# Shaping a minibinder for a bacterial tRNA methyltransferase

The starting design is a 64-residue minibinder that lays three helices and a loop against a putative bacterial tRNA (cytidine(34)-2'-O)-methyltransferase.

Target sequence: MLEIVLVEPEIPQNTGNIARTCVAVGARLHLVEPLGFSLDERQVRRAGLDYWPDLALRVWPNLDTLLATLHVPDSQSGIFLATTKGGRTYADVAYPPRTWLFFGKETAGLPAGLLSAHPGQCLRIPMLPGKRSLNLSNAVAVMAYEVLRQHGFPGLKQHGPSEENDGARAPHKEDL

Starting design: GVEFEVEANSKLEALEKLILKVYDFLDNEMPKPEKYFSEEGKKYRELEHYLVEEYMKVKKEEEQ

Predicted complex (target, then binder):
């Protein structure tokens, strides 16, 4: 089970792109308020396009409430924090069967208090020296697919249509 | 609606078990926006919030 947590996300388009990724791979999306956009159904539908009705979703009033729920029972071994300041590369971790990936707000990342409380769980996506962070939706996709790769892409279609012509079709624009 | 029952040896243990049951119910039975944001979904989200607040209160009292 892959759990994606966005802590106080600010940009609805990023959340919409992440929701599409979550639906595509069967991950659950957690949104920790406050959000930088209205959570009414119309604004979220613009962010999530056609994927919103199929999204597995949780909304939390604050980070402390989510963390208290996760720590009942003791479940910290499966929590990982995405940060450019991470001491470990995201690919050098063995992800447990239930993996929680935390991502911070676009302007400031995750709260420093959270990072300092979990020093061995802070993960970095490698980049060339001097480069800034990735877009939030790209960072989520990169880390999510490493977890999925380690888990063997459970329930995911891993091969395209048959090489035999009876099933071949030109890709639909939405597939690109 | 749905009732949650547990057996426990302490108030803190009872709250832990109830939180897990409500959490699992929401995740398994009401994961999608239509049910999650419904009036029924709201009742269970409010119950979960209440139980978590009670758990935090009791845990703090026992640490004194």
């Amino acid at each position: 089970m892959l759990e994606i947590v966005l802590v106080e996300p600010e940009i609805p388009q990023n959340t919409g792109n992440i929701a599409r990724t979550c639906v595509a791979v069967g991950a659950r999306l957690h949104l920790v308020e406050p959000l930088g956009f209205s959570l009414d159904e119309r604004q979220v539908r613009r962010a999530g396009l056609d994927y919103w009705p199929d999204l597995a979703l949780r909304v939390w009033p604050n980070l402390d409430t989510l963390l208290a729920t996760l720590h009942v029972p003791d479940s910290q071994s499966g929590i990982f924090l995405a940060t450019t300041k991470g001491g470990r590369t995201y690919a050098d971790v063995a992800y447990p069967p239930r993996t929680w990936l935390f991502f911070g707000k676009e302007t400031a990342g995750l709260p420093a208090g959270l990072l300092s409380a979990h020093p061995g769980q802070c993960l970095r996506i490698p980049m060339l020296p001097g480069k800034r962070s990735l877009n939030l939706s790209n960072a989520v996709a990169v880390m999510a697919y490493e977890v999925l790769r380690q888990h063997g892409f459970p329930g995911l279609k891993q091969h395209g249509p048959s090489e035999e012509n009876d099933g071949a079709r030109a890709p639909h624009k939405e597939d690109l | 609606g749905v009732e949650f029952e547990v057996e426990a040896n302490s108030k803190l243990e009872a709250l832990e078990k109830l939180i897990l049951k409500v959490y699992d119910f929401l995740d398994n039975e009401m994961p999608k926006p239509e049910k999650y944001f419904s009036e029924e979904g709201k009742k269970y989200r409010e119950l979960e919030h209440y139980l978590v607040e009670e758990y935090m209160k009791v845990k703090k009292e026992e640490e004194q």

The binder's first helix runs from the target's V72 and P73 to a basic cluster formed by R28, R58 and R98. Its loop and second helix follow the target from W52 to V59, and its third helix reaches the target's R58, W60, A68 and V72.

Every structure and ranking here comes from computation, and none has been tested by experiment. Each trial makes one swap in the binder and is compared with the working design, the best one so far.

## Trial 1: V52L

Problem: The binder's V52, in the third helix, only grazes the target's T65, A68 and T69. What does a longer leucine do here?

Solution: V52L ranks lower. Leucine offers more reach, but the variant has no reliably predicted placement on the target, so its contacts cannot tell us why. Valine stays.

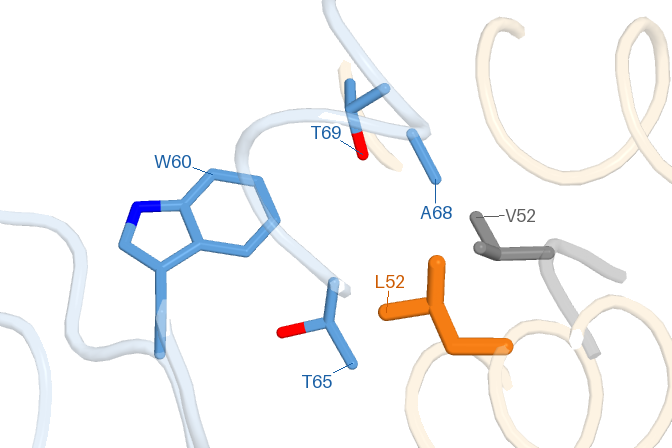
V52L near the target's W60, T65, A68 and T69, with the old side chain gray, the new one orange and target residues blue. Here and below, any dashes link polar atoms that lie close in one sampled model; only those that persist from model to model count as bonds in the text.

## Trial 2: D27Q

Problem: The binder's D27, in the first helix, forms salt bridges with the target's R28, R58 and R98. How does neutral glutamine compare?

Solution: D27Q ranks below the starting design, and no dependable binding arrangement emerges. Glutamine can make hydrogen bonds but cannot offset the arginines' positive charge, which is probably what the aspartate supplies. D27 is kept.

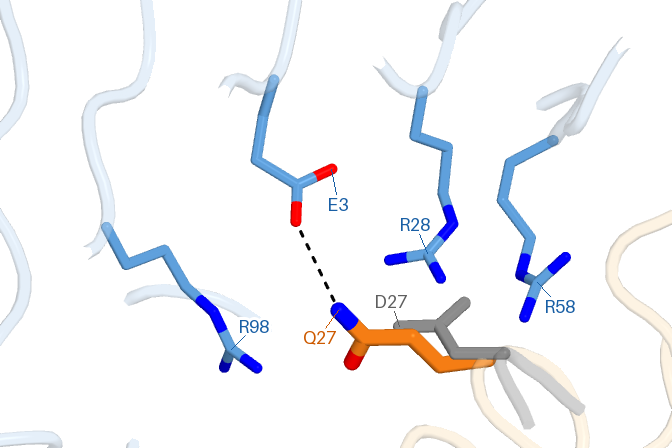
D27Q with the target's E3, R28, R58 and R98.

## Trial 3: K32F

Problem: In the binder's loop, K32 rests against the target's D54. What happens with an aromatic ring in its place?

Solution: With K32F the design ranks lower, and its position on the target becomes uncertain. No salt bridge is seen for the lysine, but its flexible, positively charged side chain plausibly suits an acidic neighbour better than a hydrophobic ring does. The swap is dropped.

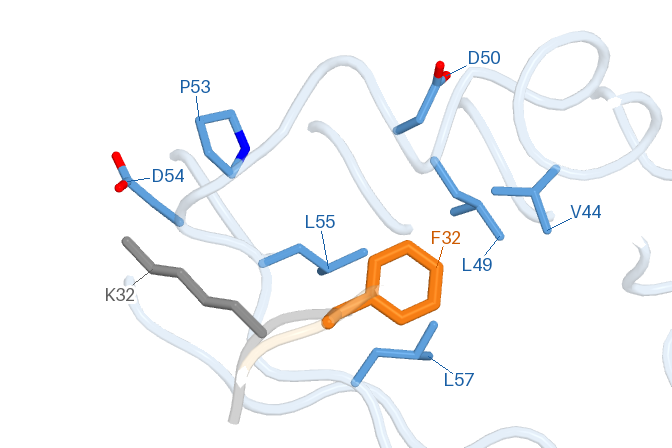
K32F among target residues including L49, D50, P53, D54 and L55.

## Trial 4: K32G

Problem: What if the binder's K32 loses its side chain altogether?

Solution: K32G also ranks lower, again without a trustworthy model of the complex. Glycine leaves nothing to lay against the target's D54 and may loosen the loop. Since both a large and a tiny replacement fall short, bulk alone is an unlikely explanation, and lysine remains.

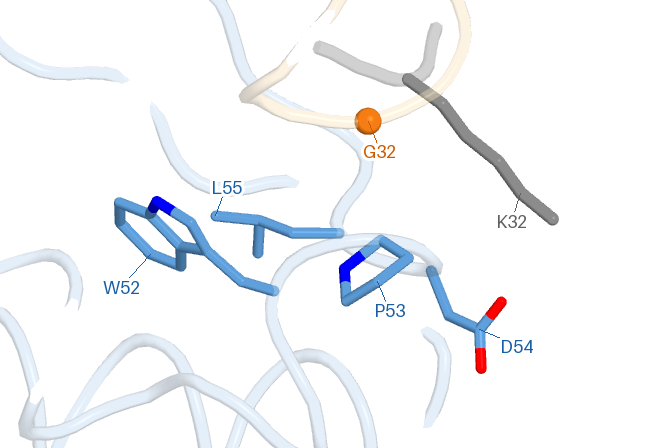
K32G beside the target's W52, P53, D54 and L55.

## Trial 5: Y23N

Problem: The binder's Y23, in the first helix, touches the target's R58, W60, T69, R98 and W100 and hydrogen-bonds to R98. How does a much smaller asparagine fare?

Solution: Y23N ranks far higher and becomes the working design. Asparagine hydrogen-bonds to the target's R58 and still touches T69, giving up the tyrosine's other contacts. The ring may have crowded this site, whereas a short, neutral amide can engage the arginine in little space. Touching more of the target does not necessarily mean fitting it better.

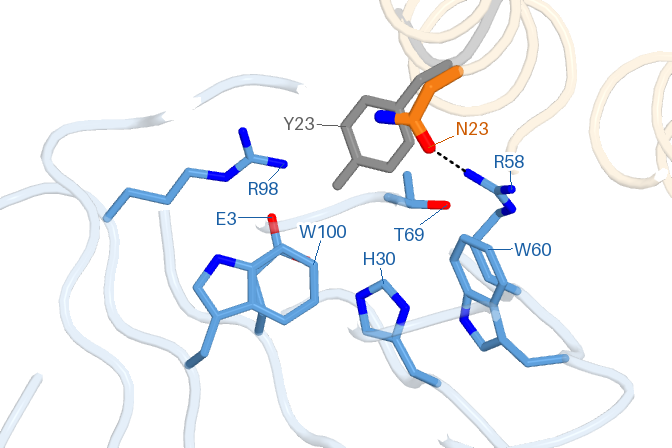
Y23N with target residues including R58, W60, T69, R98 and W100.

## Trial 6: K32F

Problem: With N23 now in the binder, what does phenylalanine do at loop position 32?

Solution: This time K32F ranks far lower. The lysine still meets the target's D54 in the working design, while the variant finds no convincing placement. The preference for lysine holds in both backgrounds, so it does not seem to depend on the binder's residue 23. K32 is retained.

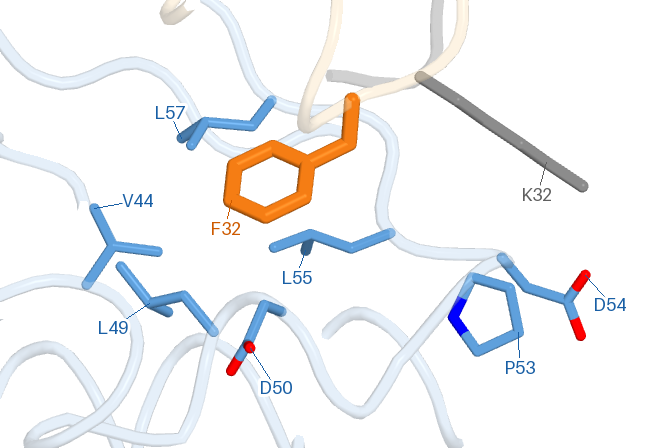
K32F in the N23 design, near target residues including P53, D54, L55 and L57.

## Trial 7: V52L

Problem: In the working design, the binder's V52 sits against the target's T65. How does leucine compare in this setting?

Solution: V52L ranks lower here too. Leucine touches the target's A68 and T69 instead of T65, and the binder's N23 loses its contact with T69. The longer side chain may shift how the helices settle on the target, where compact valine already fits. The working design keeps valine.

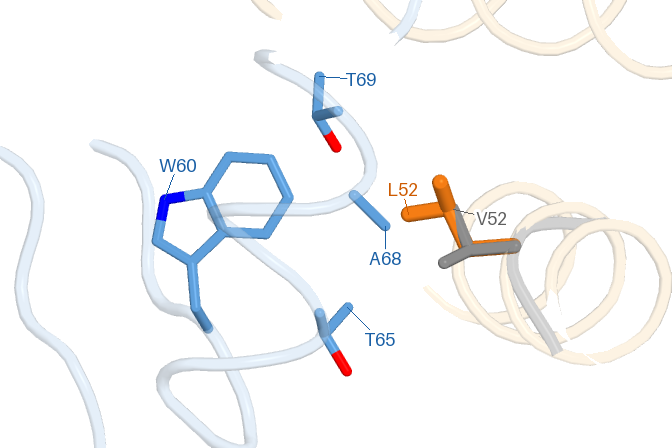
V52L in the N23 design, with the target's W60, T65, A68 and T69.

## Trial 8: K59D

Problem: The binder's K59, late in the third helix, makes no lasting contact with the target. What follows from reversing its charge?

Solution: K59D ranks far below the working design. Aspartate makes no lasting contact either, so the contacts do not explain the result. The cause could lie within the binder, since aspartate is a poor helix former and adds negative charge just before a run of glutamates. Lysine stays.

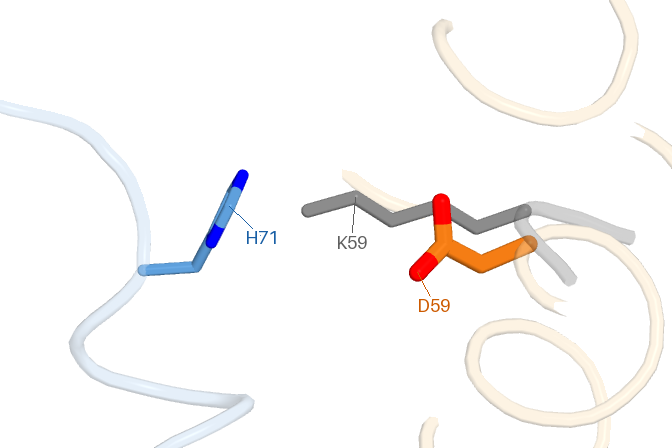
K59D with the target's H71.

## Trial 9: E48F

Problem: The binder's E48, in the third helix, forms a salt bridge with the target's R58 and leans on W60. What comes of trading it for phenylalanine?

Solution: E48F ranks higher and is carried forward. The ring lies against the target's W60 and T69, while the salt bridge and the contact between the binder's N23 and T69 disappear. Covering the tryptophan with a nonpolar ring appears to be worth more than that charge pair, perhaps because the binder's D27 already answers the charge of R58.

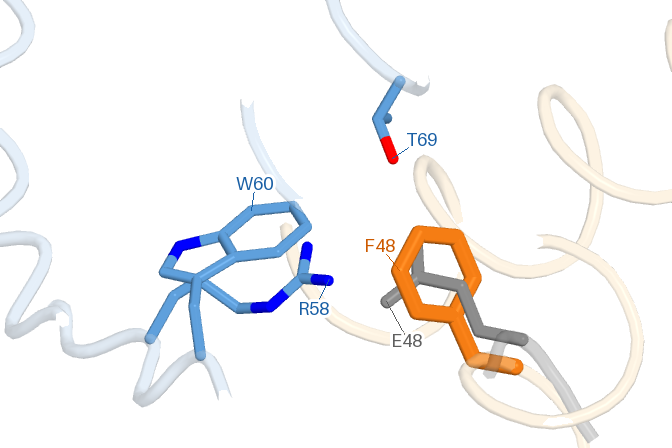
E48F with the target's R58, W60 and T69.

## Trial 10: L26Y

Problem: In the binder's first helix, L26 lies against the target's R58. How does tyrosine serve at this position?

Solution: The design ranks far lower with L26Y, and the prediction settles on no clear complex. Tyrosine can pair well with arginine, but the binder's N23, D27 and Y36 already gather around this one. There may be room for leucine and none for a long, rigid ring. L26 remains.

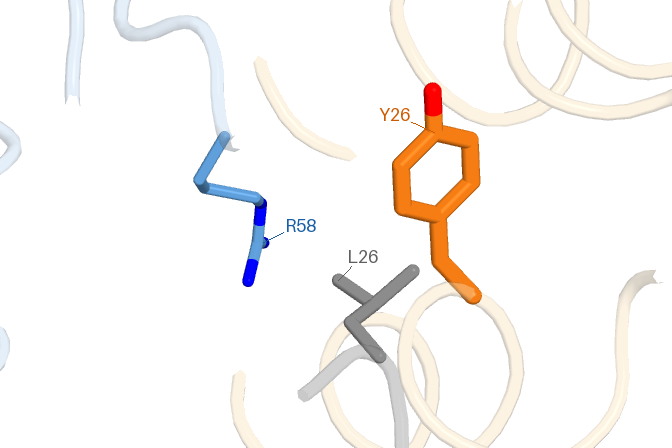
L26Y beside the target's R58.

## Trial 11: F48W

Problem: The binder's F48 covers the target's W60 and T69. What does the larger ring system of tryptophan do there?

Solution: F48W ranks far lower, with no reliable docking to inspect. Taken with the glutamate result, this suggests a site that favors an aromatic side chain only up to about the size of phenylalanine. F48 is kept.

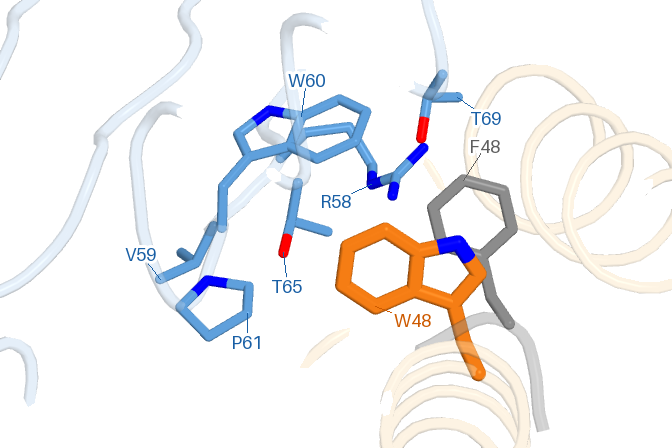
F48W among target residues including R58, W60, P61, T65 and T69.

## Trial 12: Y36T

Problem: The binder's Y36, in the second helix, lies along the target's R58 and V59 and hydrogen-bonds to the V59 backbone. How does threonine, which also has a hydroxyl, compare?

Solution: Y36T ranks far lower. Threonine merely brushes the target's L57 and V59, and the hydrogen bond is gone, although the binder's P33 picks up contacts with L55 and L57. Tyrosine probably matters both for covering this strand and for reaching its backbone, so it stays.

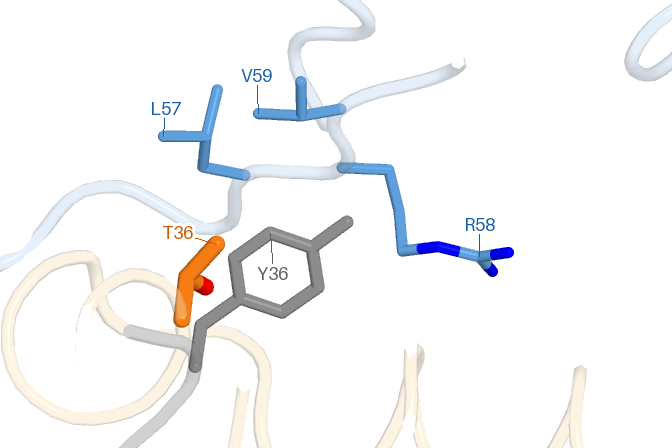
Y36T with the target's L57, R58 and V59.

## Trial 13: Y36E

Problem: With target arginines close by, what does glutamate do in place of the binder's Y36?

Solution: Y36E ranks lower than the working design. Glutamate forms salt bridges with the target's R28 and R58, but the binder sits in a different pose, and the tyrosine's contacts with V59 are lost. As with threonine, the new contacts apparently cannot replace the ring and its hydrogen bond. Y36 is retained.

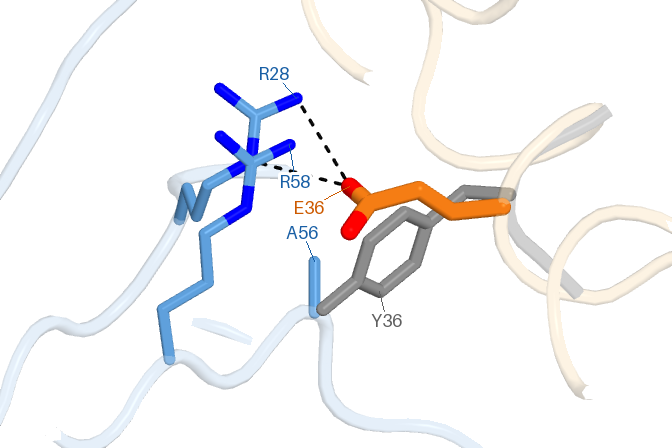
Y36E with the target's R28, A56 and R58, showing the old binder laid onto the new pose.

## Trial 14: V52P

Problem: The binder's V52 still touches the target's T65. What is the effect of proline, a residue of similar size?

Solution: V52P ranks far lower, and where it would sit is unclear. Proline lacks the backbone amide hydrogen that a helix needs, so it may bend the third helix, which also carries the binder's F48. Valine, compact and compatible with the helix, remains.

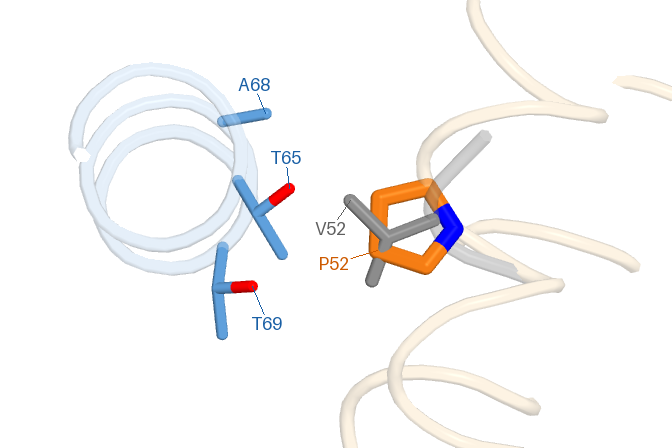
V52P with the target's T65, A68 and T69, showing the variant laid onto the earlier design's pose.

## Trial 15: L20V

Problem: The binder's L20, in the first helix, presses against the target's V72. What happens when it is shortened to valine?

Solution: L20V ranks higher, giving a new working design. Valine only skims the target's V72, and the binder's Y55 loses its contact there too, but the backbone of the binder's N23 gains a hydrogen bond to the target's R58. Less bulk near V72 may let the first helix settle more favorably against the arginine.

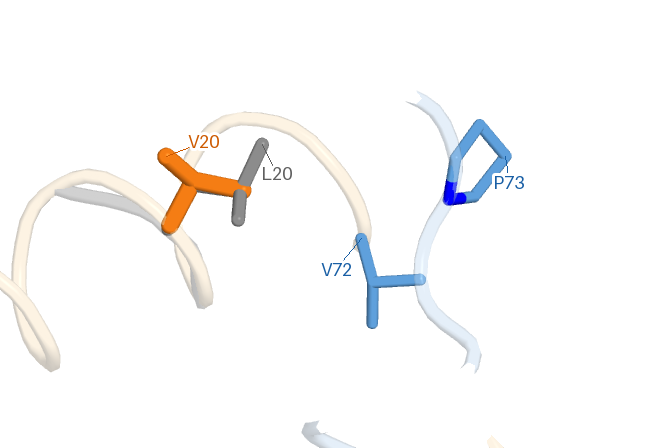
L20V near the target's V72 and P73.

## Trial 16: N23E

Problem: The binder's N23 now hydrogen-bonds to the target's R58 through both side chain and backbone. How does negatively charged glutamate compare?

Solution: N23E ranks far lower and yields no credible binding geometry. Opposite charges are evidently not enough. Glutamate, like the original tyrosine, is longer than asparagine and may not fit, and it could also repel the binder's D27 one turn away. Asparagine stays.

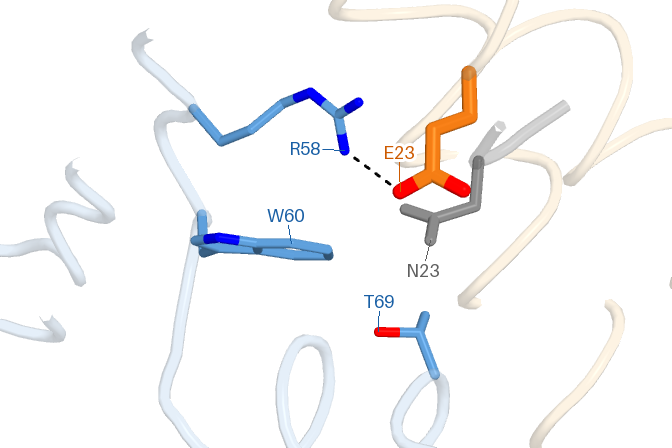
N23E with the target's R58, W60 and T69.

## Trial 17: P31L

Problem: In the binder's loop, P31 touches the target's A56 and makes a backbone-to-backbone hydrogen bond with L57. What does leucine do here?

Solution: P31L ranks far below the working design. Leucine keeps both interactions and also reaches the target's R28, while the binder's F37 gains a contact with W52. However, the backbones of the binder's N23 and D27 lose their hydrogen bonds to the target's R58 and R28, respectively, and the binder's K32 leaves D54. Proline's rigidity probably holds this stretch in register, and it is kept.

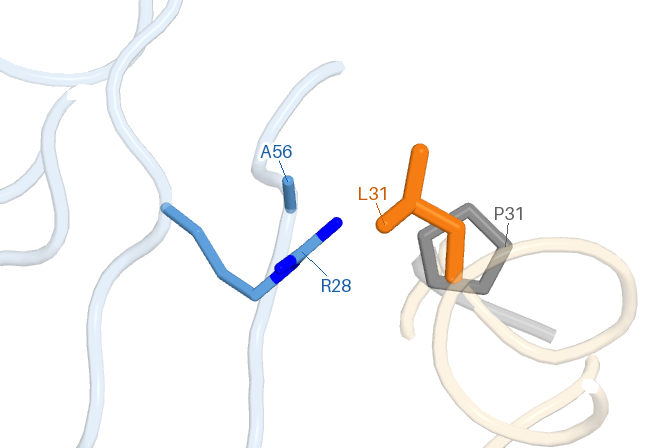
P31L with the target's R28 and A56.

## The resulting design

The best design overall is L20V/Y23N/E48F. It ranks far higher than the starting design, and its interface is predicted with confidence.

Final design: GVEFEVEANSKLEALEKLIVKVNDFLDNEMPKPEKYFSEEGKKYRELFHYLVEEYMKVKKEEEQ

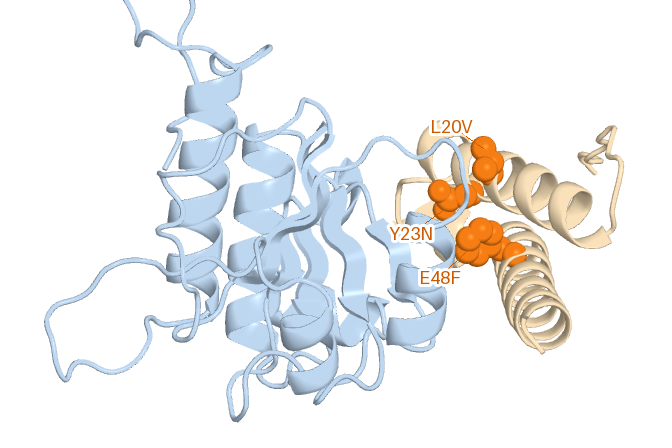
The whole final complex, with the target pale blue, the binder pale orange and the side chains that differ from the start shown as orange spheres.

## What this target wants from a binder

The predicted interface centres on the target's R58 and the strand around it. Here the predictions favor a short, neutral hydrogen-bonding side chain at binder position 23, leucine at 26, and an acidic residue at 27 to meet the target's R28, R58 and R98. Along the strand, they favor a rigid proline at binder position 31, lysine at 32 beside the target's D54, and tyrosine at 36 to reach the backbone of the target's V59.

Over the target's W60 and T69, the predictions favor phenylalanine at binder position 48, flanked by compact valines at 52 and 20. The binder's E16, P33, F37, H49 and M56 complete the modelled interface, though no trial varies them.

The predictions disfavor extra bulk at binder positions 20, 23, 26 and 52, tryptophan at 48, proline within the third helix, and aspartate at 59, even though that position makes no steady contact. They also give no reason to add acidic residues simply because arginines are near: glutamate ranks below the retained residue at binder positions 23, 36 and 48.